# Side-chain replacements in a minibinder for the mannitol operon repressor

The target is the mannitol operon repressor.

Target sequence: MPITPEHETELLEALSEAESAHECLLTAFDALDDTVDALLKSILFKDDYAVKYVVDPLLTNDGPLGEIQVRTKLLLGLGSISKEVYDDIEIFMTLREWAKIQGEDVSFTEVDVLFELNKINSIKGIMPLEFDATLAEGMSGATLDMFLTRHFQRVRSTLVLAITDIINKLCRENDLTS

Starting binder, the first reference: MTREEIPERVRQDLLNQMKALISDLIEFLSEKGKDLSPKKIERIRKFIKKQEDYAEEFEKILLKEKEKKQ

The predicted pose of the binder on its target:
């Protein structure tokens, strides 16, 4: 099994408790990275000890299959994941890079961030993420704080649901129970 | 909490968050609306209506999911 229910629960709880956009995007990516890694290992390590001694060095961070982008392309090429899932993971890779570059300055009020989030197929299935900067312009004090807090919480909750959906697709589309 | 309980809780939380935002903005208009331009009031009301429509659609989805689990 690529990822245990207990591990998935830990990842989803960490995301649901994230306190910044930076933390949300890094945590969401980590959940996908862990799932992709476990899935690929489950495909490649099926009771073959020789494969373990050859494949493990390839999958380390320093090996040719060490990067998540390479691993997800391999899964797509093997037919183990759909293009839809592959595209969603690529978007999260982009968002993680933005979070790394911008640090704590990355925000769910940014037009570019929301635009990328709304490309995610698993988010499209929930509802659009919107922030009206002109509406916020007339707000101050407690009202602005309330408005921003509600927006952050909405995006974070949507990410939890999207990540859950993507993890389910990774497990279901691989037919790991058969 | 189980892995299936987290998404169920988060879906309900998301609906509650949407309803809370709507309620907070209605209260804001009631308390501070006299200090806002008519144009700003109308923008906030349109935003509230949009959120009400989204919440209604989302709530229908939640009810369908609960029926399937029975």

All structures and binding changes here are predictions based on each variant's computed interface, not measurements.

## Design 1: R9->H

Problem: Binder R9, in helix 1, only grazes target S16. What does R9->H do?

Solution: The modelled interaction gets weaker, so the reference stands. H9 makes no lasting contact, and nearby binder R3 and I6 shift partners. Those shifts may matter more than the marginal contact lost.

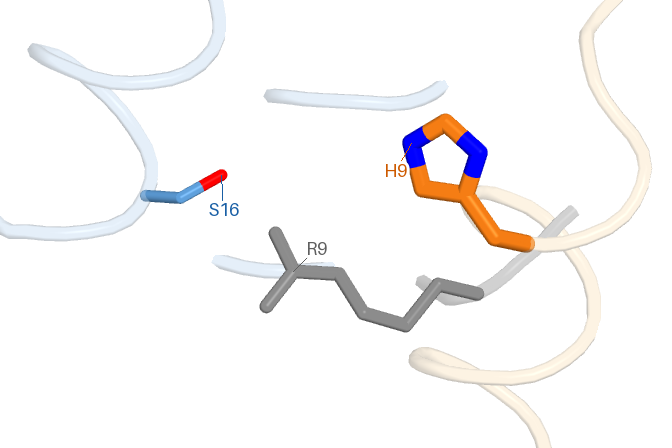
R9->H beside target S16, with the old side chain gray, the new one orange and target residues blue. Here and below, any dashes link polar atoms that lie close in one sampled model; the discussion ignores those that don't recur across predictions.

## Design 2: K50->N

Problem: Binder K50, in helix 2, forms a salt bridge with target E130. Can K50->N serve as well?

Solution: This replacement weakens the modelled interaction and is dropped. Short, neutral N50 has no stable partner, and binder Y54 also loses its hydrogen bond to E130. That acidic residue probably favors a long, positive neighbor.

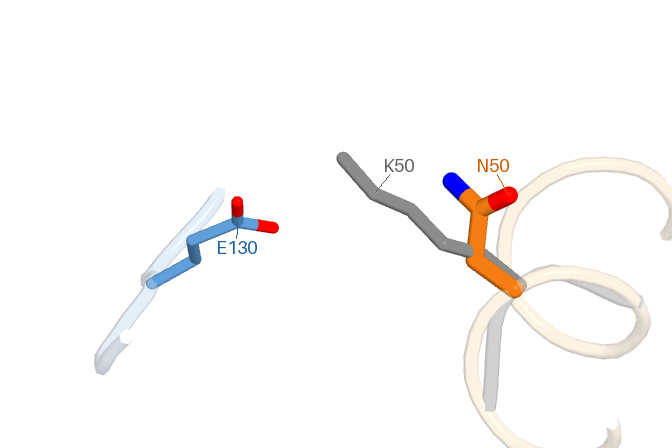
K50->N with target E130.

## Design 3: Q51->K

Problem: Binder Q51, in helix 2, hydrogen-bonds to target R154. What follows from Q51->K?

Solution: The modelled interaction is weaker, and Q51 stays. K51 makes no persistent contact. Glutamine can accept a hydrogen bond from arginine, whereas lysine cannot and shares its positive charge, which likely explains the loss.

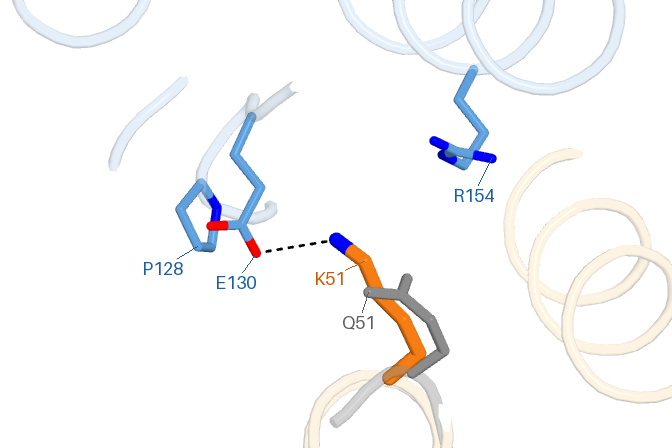
Q51->K with target P128, E130 and R154.

## Design 4: I6->V and L14->F

Problem: In helix 1, binder I6 packs against target T9, L12 and E13, and binder L14 against target R154 and S157. How do I6->V and L14->F fare together?

Solution: The pair gives a weaker modelled interaction and is discarded. V6 retains only L12, while F14 leaves R154 and touches target I126, S157, T158 and L161. Either the smaller valine or the bulkier ring could be responsible.

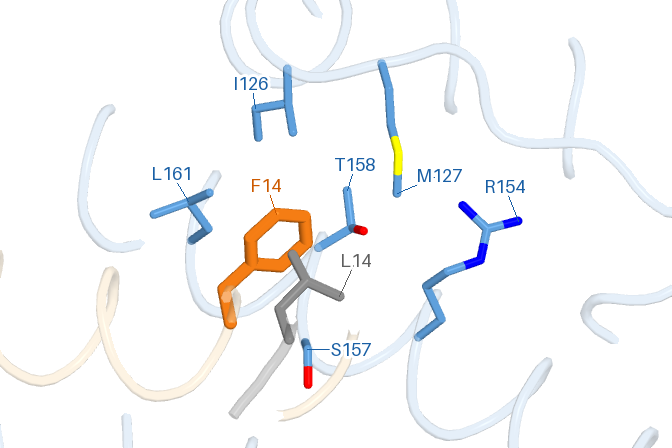
L14->F among target I126, M127, R154, S157, T158 and L161.

## Design 5: Y54->E

Problem: Binder Y54, in helix 2, rests on target P128 and hydrogen-bonds to target E130. What happens with Y54->E?

Solution: The modelled interaction is about unchanged, so the reference keeps Y54. E54 forms a salt bridge with target R154 but sits near the like charge of E130. The gain may be offset by repulsion and lost packing.

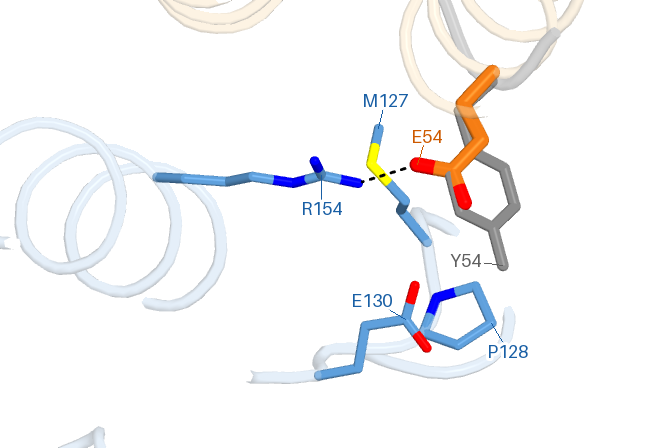
Y54->E with target M127, P128, E130 and R154.

## Design 6: R11->N and Q51->N

Problem: Binder R11, in helix 1, lies against target L161, and binder Q51 bonds to target R154. What do R11->N and Q51->N bring?

Solution: The modelled interaction gets much weaker, and neither is kept. The binder cannot be placed reliably, so there are no new contacts to interpret. Both side chains may be too short, but their effects cannot be separated.

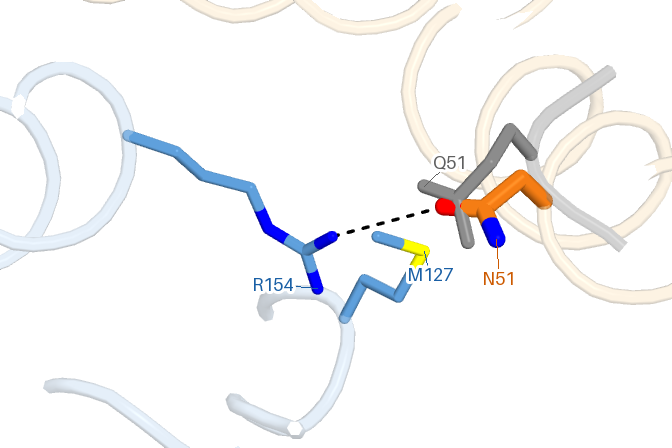
Q51->N with target M127 and R154.

## Design 7: D24->E

Problem: Binder D24, in helix 1, touches target M146 and forms a salt bridge with target R150. Does D24->E make a difference?

Solution: The modelled interaction gets stronger, and this design becomes the reference. E24 has the same partners, and some hydrogen bonds elsewhere disappear, so the contacts do not explain the gain. Its extra methylene may let it meet R150 more comfortably.

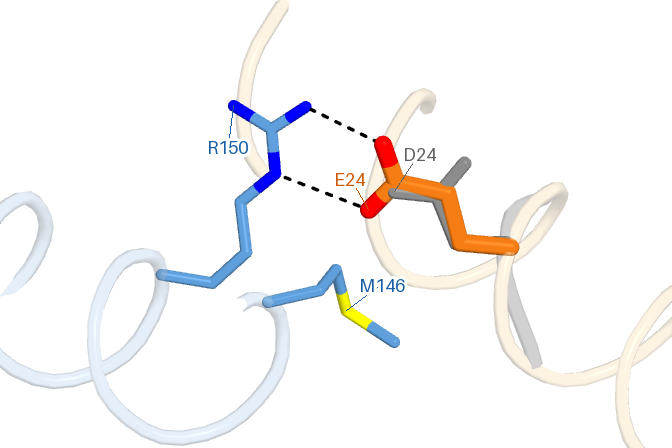
D24->E with target M146 and R150.

## Design 8: I6->T and Q51->I

Problem: Binder I6 now packs against target T9 and L12, while binder Q51 still bonds to target R154. What comes of I6->T with Q51->I?

Solution: A much weaker modelled interaction leaves the reference as it is. T6 merely brushes target V160, and I51 finds no steady partner. Reduced nonpolar packing and the lost hydrogen bond could each contribute.

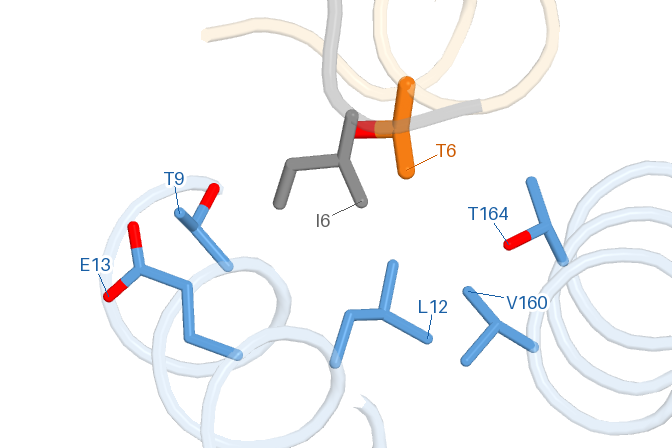
I6->T with target T9, L12, E13, V160 and T164.

## Design 9: V10->R and K50->H

Problem: Binder V10, in helix 1, nestles against target S157, V160 and L161, and binder K50 pairs with target E130. How does the complex respond to V10->R and K50->H?

Solution: The modelled interaction weakens sharply, and both are set aside. No dependable binding arrangement emerges. Arginine may crowd a largely nonpolar spot, and mostly neutral histidine may forfeit the salt bridge, but neither is tested alone.

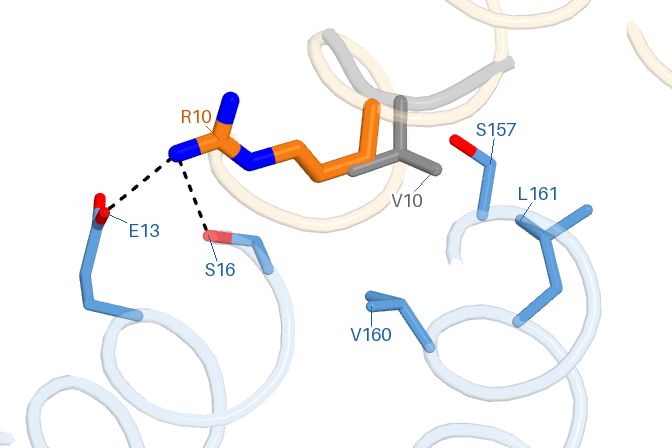
V10->R with target E13, S16, S157, V160 and L161.

## Design 10: F28->Y and I61->Q

Problem: Binder F28, in helix 1, contacts target M139 and T143, while binder I61, in helix 2, has no regular partner. What is the effect of F28->Y plus I61->Q?

Solution: Together they strengthen the modelled interaction, and both enter the reference. Y28 stays against T143, and Q61 lightly touches target G125 and I126. More polar groups may suit these edges of the interface, but the contacts explain little and neither replacement can take the credit.

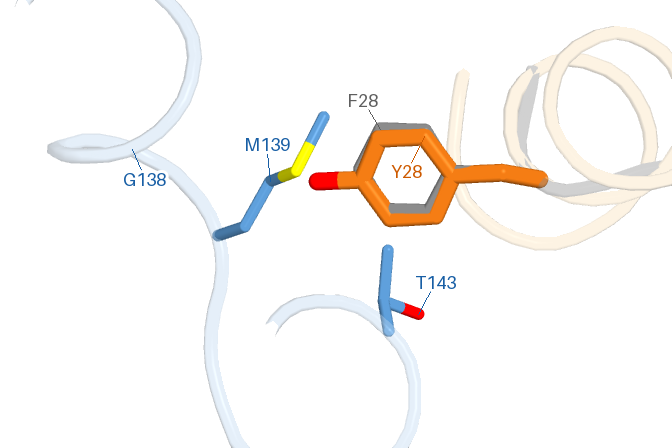
F28->Y with target G138, M139 and T143.

## Design 11: R3->Q

Problem: Binder R3, in the N-terminal loop, packs and forms a salt bridge with target E8, and hydrogen-bonds to target N168. What does R3->Q change?

Solution: The modelled interaction holds about level, and R3 remains. Q3 still lies against E8 and makes a backbone hydrogen bond to target T9. The salt bridge seems dispensable, perhaps because this end is flexible.

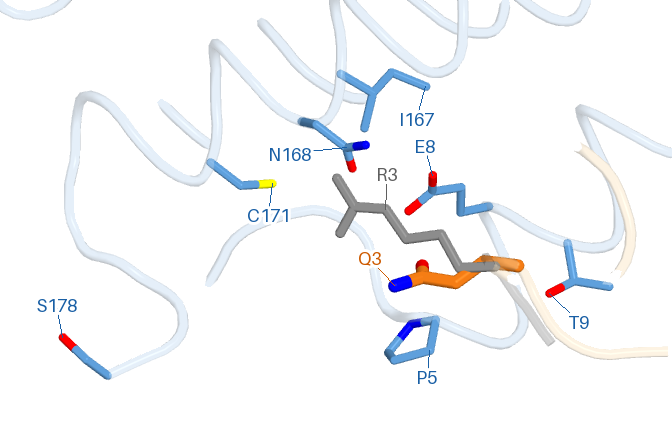
R3->Q with target P5, E8, T9 and N168.

## Design 12: R3->Q and E24->W

Problem: Binder R3 contacts target E8 and N168, and binder E24 touches target M146 and pairs with target R150. What if R3->Q is combined with E24->W?

Solution: Again the modelled interaction barely moves, and the reference is retained. Q3 touches target P5 and R172, while W24 spreads across target M139, T143, M146, F147 and R150. Since R3->Q alone changes little, broader packing may roughly compensate for the lost R150 salt bridge.

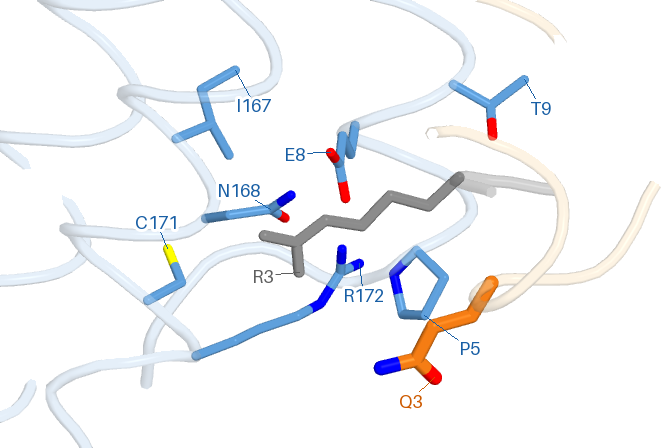
R3->Q with target P5, E8, N168 and R172.

## Design 13: F47->W

Problem: Binder F47, in helix 2, packs against target L135 and F147. How does F47->W compare?

Solution: The modelled interaction grows stronger, and W47 joins the reference. It keeps both partners and adds target E130, F131 and D132, while binder Q61 gains hydrogen bonds to the backbone of target G125 and I126. The larger ring probably covers this loop more fully.

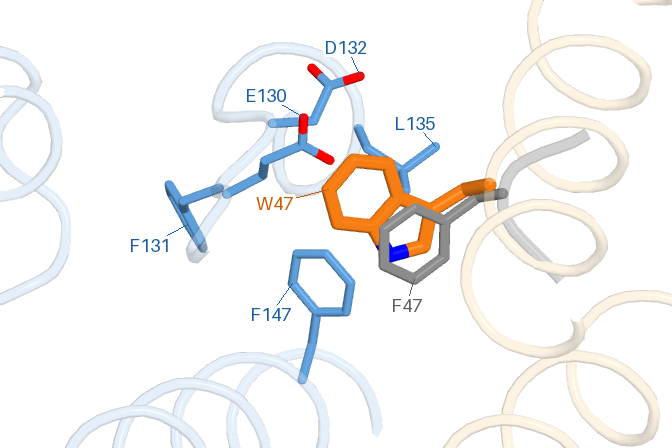
F47->W with target E130, F131, D132, L135 and F147.

## Design 14: R43->P

Problem: Binder R43, in helix 2, forms a salt bridge with target D132 and lies along target T134 and L135. What results from R43->P?

Solution: With proline the modelled interaction gets weaker, so R43 stays. P43 hardly reaches L135, and binder K40 loses its hydrogen bond to the T134 backbone. Proline removes the charge and may also distort the helix.

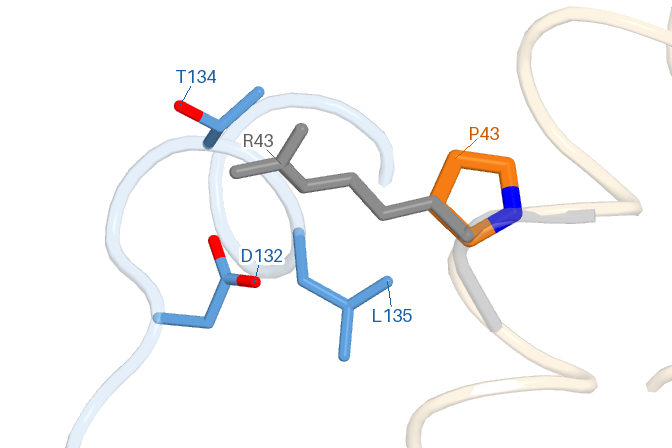
R43->P with target D132, T134 and L135.

## Design 15: Q61->M

Problem: Binder Q61 hydrogen-bonds to the backbone of target G125 and I126 and rests against I126. Does Q61->M alter the picture?

Solution: The modelled interaction is much the same, and Q61 is kept. M61 only skims those two residues, suggesting that the hydrogen bonds add little, perhaps because water competes for them.

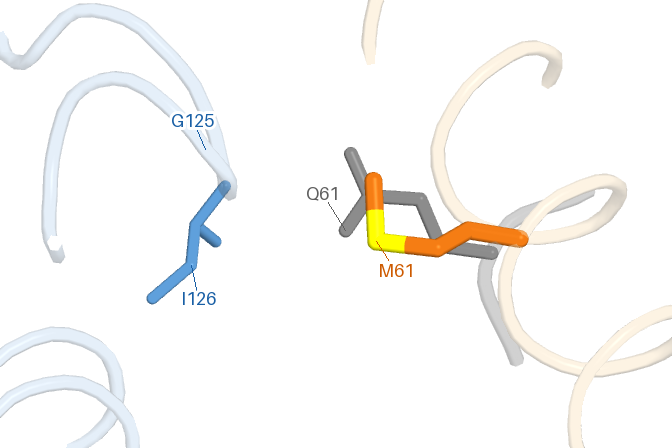
Q61->M with target G125 and I126.

## What the predictions favor

Design 13 is the best overall, carrying D24->E, F28->Y, F47->W and I61->Q. Its modelled interaction is much stronger than the starting binder's, and its interface is predicted with confidence.

Its sequence: MTREEIPERVRQDLLNQMKALISELIEYLSEKGKDLSPKKIERIRKWIKKQEDYAEEFEKQLLKEKEKKQ

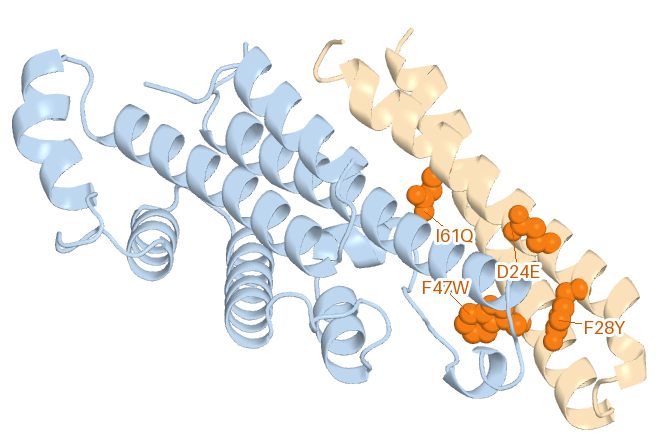
The whole final complex, with the target pale blue, the binder pale orange and side chains that differ from the start as orange spheres.

Along binder helix 1, the predictions favor nonpolar I6, V10 and L14 against the target surface around L12, S157 and L161, although these positions are only tested in paired replacements. At binder position 24, glutamate suits target R150 better than aspartate, and tryptophan appears tolerated.

Along helix 2, they favor a large aromatic at binder position 47, against target L135, F147 and the E130 to D132 loop. Long, positive binder R43 and K50 complement target D132 and E130, while binder Q51 offers target R154 a hydrogen-bond acceptor. Binder Y28 and Q61 help as a pair, though positions 3, 54 and 61 each accept a different side chain with little predicted change.

The predictions argue against histidine at binder position 9, proline at 43, asparagine at 50 and lysine at 51. Paired replacements also cast doubt on smaller residues at 6 or 11, arginine at 10 and phenylalanine at 14, and every design that replaces K50 or Q51 has a weaker modelled interaction.